User: The target is a bacterial RelE/ParE family toxin from a type II toxin-antitoxin system.

Target sequence: MRTTYVYGTEFWDFYNKQRPEVQDKIDWIIGLVRTLRMIPEKFFKHLEGSDGLFEIRIKAGRDIFRIICFFDEGYLIILLNGFQKKSAKTPRREIEKAERLKKNYYEDKSRK

Starting minibinder: ERPLSPAELRARAAELIAALGTEEGIVRTAEWFWDNPDARDRALFRMFMRLWRRYDPSFDLRRLRRQQ

The predicted pose of the binder on its target:
């Protein structure tokens, strides 16, 4: 029921670097985010301390990945950036990147 | 555990696709592929995605990229 839209190039740069197994899982989970009324927290969770950012959560064996997104008007989900999680905490750099991308998205939208 | 044959993988994947007719079935299938990292589950997931993308192309992000 939701629509996904990729803003900028960061998500695609991340996606294209991943092995086929991970790309399959990203495709699967993003498709579920579009279709499920309630998305289990295992796959989709609010990013604590952020202004409306969410993380899509992906695991492939021992490898842990995150995709940062947010909701725009209605059922639109804006995908921003993705990364492999190498430590217990989400890298501050990736959160700041997502916040810049979100700001840029709305600035672009307001000029049009 | 013993690897599944291509025929067994296809049959299992088809059963999982049939279960996607309900939201409950979708969630259970997603949790299956999330929590089961062994070689059989990985092979099953790959076959599942191959078949599923033909049925529902919206699960193919490369295809959606071209349309965006």

Model: All structures and binding outcomes here are computational estimates, and none has been measured.

User: The first trial is E31→A, in the binder's helix 2, where the glutamate rests against target F43. What happens to binding?

Model: Predicted binding decreases, so the starting design remains the parent, the best design so far. Alanine only grazes target K42 and F43, and binder L20 and F59 lose contact with target W28. The longer side chain may help seat the binder.

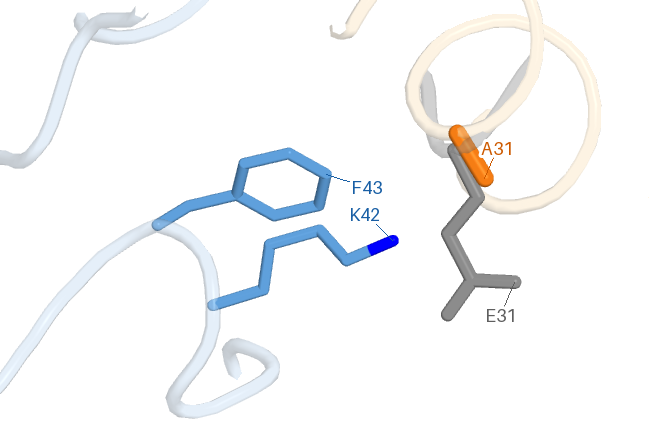
E31→A beside target K42 and F43, with the old side chain gray, the new one orange and target residues blue. Throughout, dashed lines are the polar contacts of just the one model drawn; the text follows the consensus of the predictions, so the two can differ.

User: Binder F45, in helix 3, lies against target D24, K25 and W28. Is binding increased, decreased or unchanged by F45→L?

Model: Sharply decreased in the prediction, so F45 stays. No reliable pose emerges, but leucine probably cannot cover the surface that the aromatic ring spans.

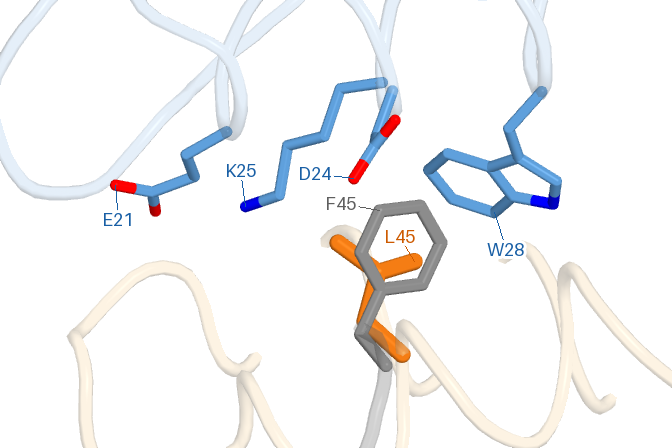
F45→L with target E21, D24, K25 and W28.

User: Next come I26→R, R42→V, D56→S and S58→V. Binder I26 in helix 2 touches target L36, and R42 in helix 3 grazes target E21. In the binder's loop, D56 has no steady partner and S58 hydrogen-bonds to target R34. Does this set hurt binding?

Model: No, it is predicted to help, and it becomes the parent. R26 meets target L32, V42 sits against target E21, and V58 leans on target R34 while keeping its backbone hydrogen bond. Binder R46 gains a salt bridge to target D24. Closer packing may explain the gain, but no single mutation can take the credit.

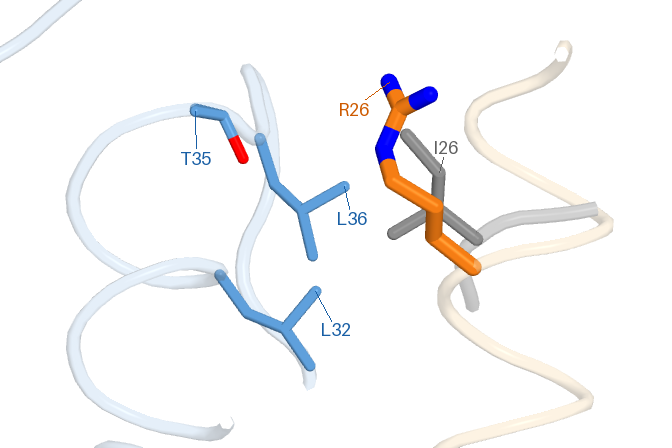
I26→R with target L32, T35 and L36.

User: Binder E23, in helix 2, touches target L36 and R37 and hydrogen-bonds to the latter's backbone. What happens with E23→D?

Model: Predicted binding falls steeply, and E23 stays. Aspartate keeps the charge and hydrogen bond but no longer packs against target R37, and binder R46 loses its bridge to target D24. Glutamate's extra reach seems to matter.

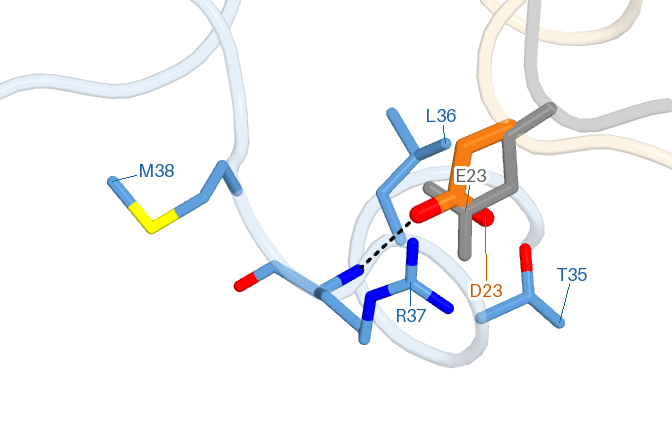
E23→D with target T35, L36, R37 and M38.

User: Classify L20→A in helix 1 together with T29→I in helix 2. Both original residues contact target W28.

Model: Predicted binding increases, and both mutations carry forward. I29 lies against target W28 while A20 hardly reaches it. Binder R26 now also meets that ring and hydrogen-bonds to target T35. Isoleucine plausibly suits the indole better than polar threonine, though the two mutations are not separated.

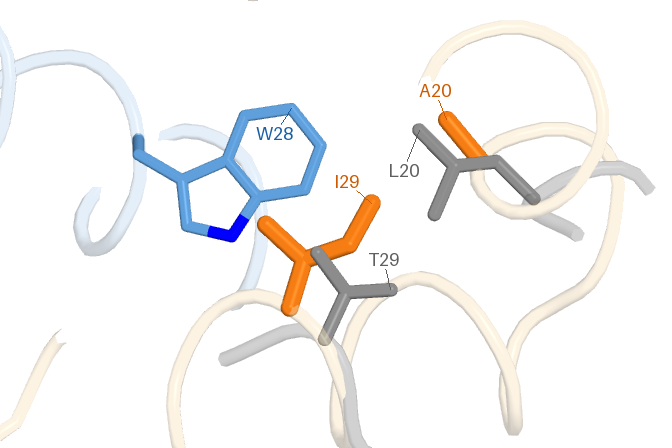
T29→I and L20→A around target W28.

User: Binder A30 in helix 2 touches target F43, and loop residue D60 sits near the like-charged target D27. Before I order A30→R with D60→L, do they hurt?

Model: Yes, modelled binding suffers badly, so the parent stands. L60 rests on target D27, but R30 pushes in among target I29, L32 and F43, close to the positive target K42. Crowding and new repulsion may outweigh any relief at position 60.

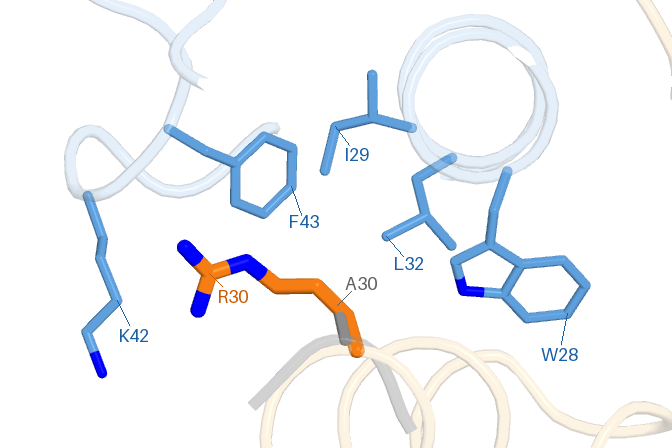
A30→R with target W28, I29, L32, K42 and F43.

User: Suppose I introduce R26→G, D35→E, D60→I and R65→L. In helix 2, R26 contacts target W28, L32 and T35, and D35 pairs with target K59. D60 is near target D27, and R65 in helix 4 touches target W12. What happens?

Model: Computed binding drops greatly, and the set is discarded. There is no dependable pose to read contacts from. Glycine would remove all of R26's side-chain interactions, but any of the four could contribute.

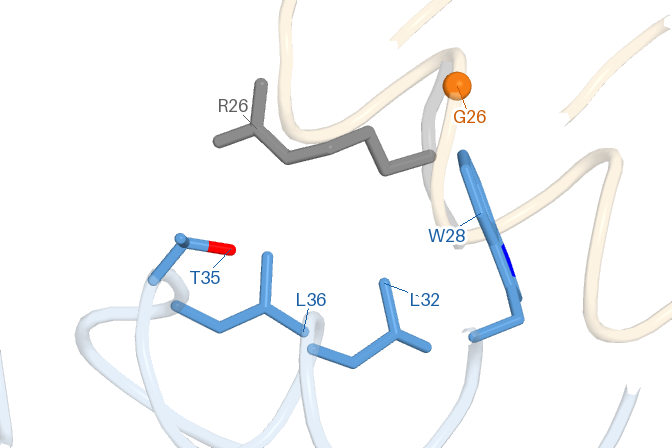
R26→G, laid onto the parent's pose, with target W28, L32, T35 and L36.

User: How would you classify A30→G alone, removing the methyl group that touches target F43?

Model: As an increase in predicted binding, making this the parent. Glycine only skims target W28, L32 and F43, but the backbones of binder W34 and D35 gain hydrogen bonds to target K25 and G61, respectively, while the bridge to target K59 goes. Glycine usually destabilizes helices, yet here it may let helix 2 settle closer, which also fits the arginine result.

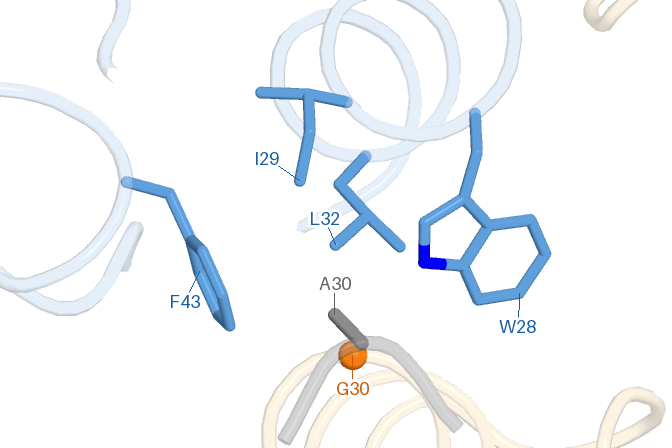
A30→G with target W28, I29, L32 and F43.

User: Do R26→L, G30→A, W34→F and L61→F hurt? R26 and G30 face the target's W28 and L32 patch, and W34 in helix 2 spans target K42, F43 and R57 through K59. L61 in helix 4 nestles among target F11, W12, Y15 and I30.

Model: Yes, binding is expected to suffer, and none is kept. L26 lacks the hydrogen bond to target T35, F34 misses target R57 and I58, and F61 leaves target Y15 while reaching V6 and L79. A30 also reverses the previous gain, so the cost may be shared.

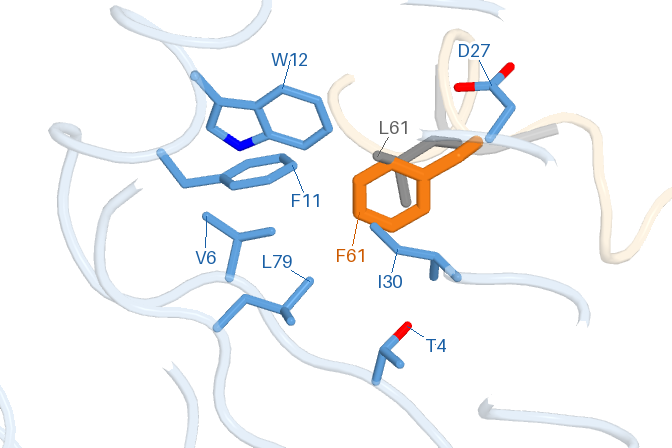
L61→F with target T4, V6, F11, W12, D27, I30 and L79.

User: Binder W52 in helix 3 leans on target W28. What happens with W52→L?

Model: Predicted binding stays about level, and the parent is retained. Leucine still reaches target W28, suggesting that a smaller hydrophobic group suffices, although the backbone hydrogen bonds to target K25 and G61 disappear.

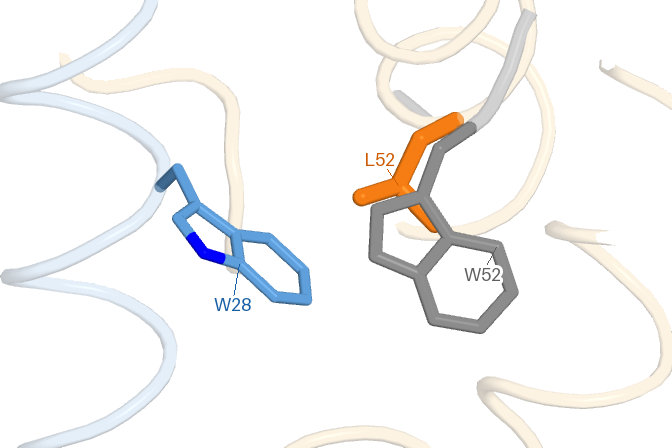
W52→L beside target W28.

User: Classify P37→D, in the loop after helix 2, where proline has no lasting target contact.

Model: Essentially unchanged in the prediction, so it is not adopted. Aspartate merely brushes target G61, probably too lightly to matter.

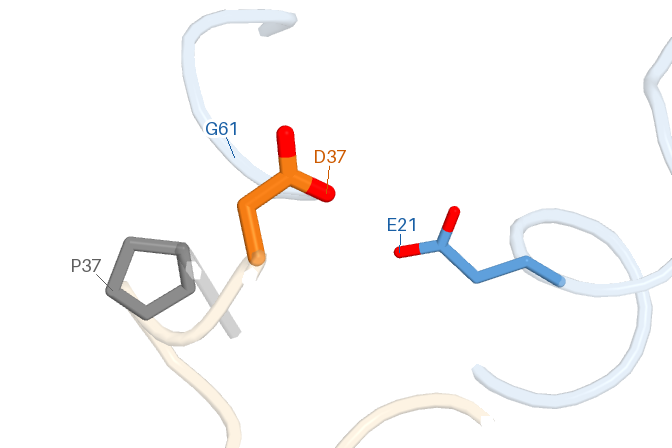
P37→D with target E21 and G61.

User: Would R26→M, V27→A, D35→E and L61→K do harm? R26 hydrogen-bonds to target T35, its neighbor V27 touches target L36 and P40, D35 meets target K59 and G61, and L61 occupies the patch around target F11 and W12.

Model: Yes, predicted binding suffers severely, and the parent stays. M26 loses the hydrogen bond and A27 scarcely reaches the target. E35 and K61 form salt bridges to target K59 and D27, respectively, but K61 gives up leucine's hydrophobic contacts. The new charge pairs apparently cannot replace the lost packing.

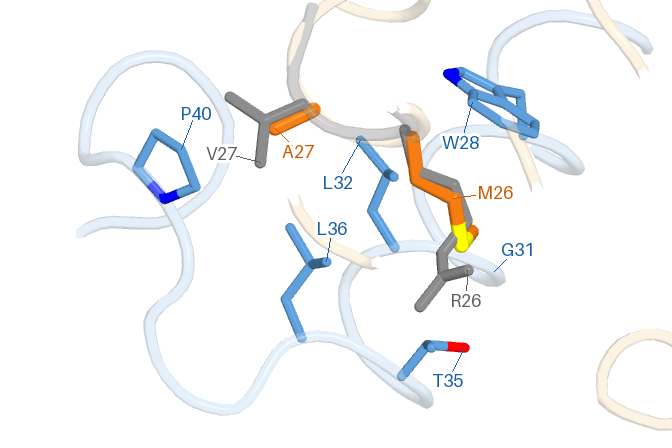
R26→M and V27→A with target W28, G31, L32, T35, L36 and P40.

User: What happens with E23→Y, V42→Y, R62→N and Q68→W? E23 forms a salt bridge with target R37, V42 touches target E21, R62 in helix 4 hydrogen-bonds to target Q23, and terminal Q68 holds target Y5 and V6.

Model: Modelled binding decreases sharply, so these are dropped. Y42 gains a hydrogen bond to target E21's backbone, but Y23 loses target R37, and N62 and W68 find no stable partners. Losing several polar anchors is a likely cause.

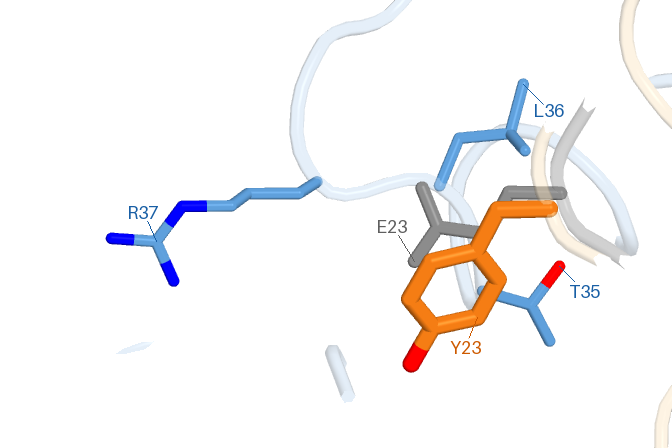
E23→Y with target T35, L36 and R37.

User: Classify R26→L, E31→D, V42→E and F59→P. R26 and loop residue F59 both contact target W28, L32 and T35, with F59 also covering target G31. E31 grazes target K42 and F43, and V42 touches target E21.

Model: Predicted binding is greatly decreased, and the parent stands. With no trustworthy pose, the reasons are tentative: proline removes an aromatic ring and constrains the loop, while E42 could repel target E21.

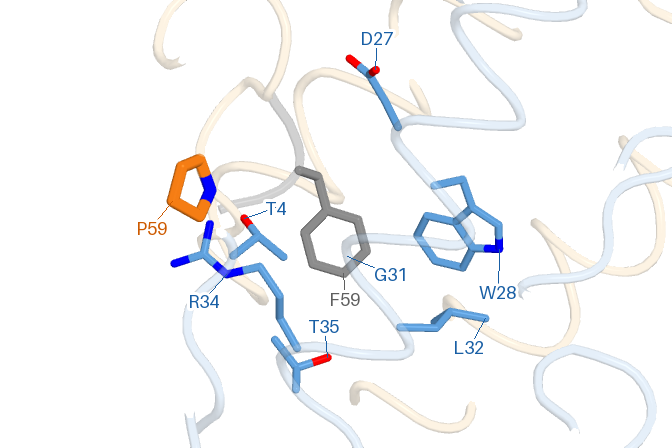
F59→P, laid onto the parent's pose, with target T4, D27, W28, G31, L32, R34 and T35.

User: Does combining S5→T, P37→D, W52→L and Q67→E hurt? W52 touches target W28, while binder loop residues S5 and P37 and helix 4's Q67 make no steady contact.

Model: No, it is predicted to help, and all four enter the parent. D37 rests on target G61, L52 keeps target W28, and T5 and E67 have no steady partners. Binder D35 gains a salt bridge to target K42, and new hydrogen bonds reach target K59 and N16 as those to K25 and G61 go. P37→D and W52→L are each neutral alone, and the contacts do not show which mutations produce the gain.

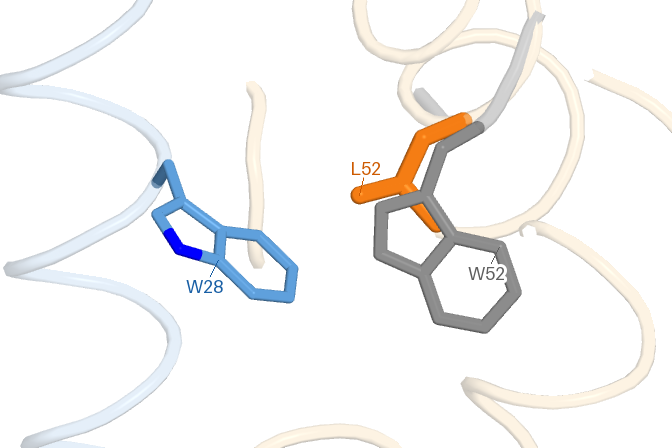
W52→L next to target W28.

User: What happens if V42→R and V58→S restore the starting residues? The valines touch target E21 and R34, respectively.

Model: Predicted binding stays about the same, so the valines remain. R42 and S58 make only glancing contacts, while binder F59 picks up target T35. This hints that the earlier gain owes more to I26→R or D56→S, though the background has changed.

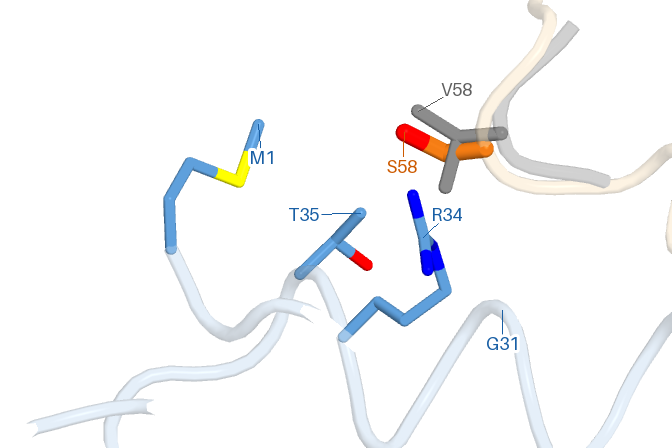
V58→S with target M1, G31, R34 and T35.

User: Which design is best overall?

Model: The current parent, predicted to bind far better than the start. It carries S5→T, L20→A, I26→R, T29→I, A30→G, P37→D, R42→V, W52→L, D56→S, S58→V and Q67→E.

Final sequence: ERPLTPAELRARAAELIAAAGTEEGRVRIGEWFWDNDDARDVALFRMFMRLLRRYSPVFDLRRLRREQ

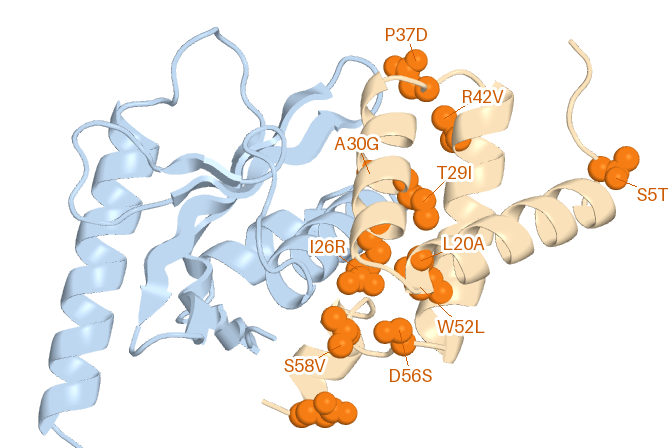
The final complex, with the target pale blue, the binder pale orange and side chains that differ from the start as orange spheres.

User: What does this target want from a binder?

Model: The predictions favor surrounding target W28 with hydrophobic side chains, here binder I29, F45, F48, M49, L52 and F59. Position 45 strongly prefers phenylalanine to leucine, whereas 52 accepts leucine. Along helix 2, they favor glutamate at 23 and 31 and glycine at 30.

Evidence from grouped mutations is less certain, but supports binder R26 for packing and hydrogen bonding, W34 across target K42, F43 and R57 through K59, and L61 in the patch around target F11 and W12. Binder R46 and R53 complement the acidic stretch at target D24 and D27, though neither is varied.

The predictions argue against shortening binder E23 and, more tentatively, against bulk at 30, proline at 59, or trading the hydrophobic packing at 61 for a salt bridge.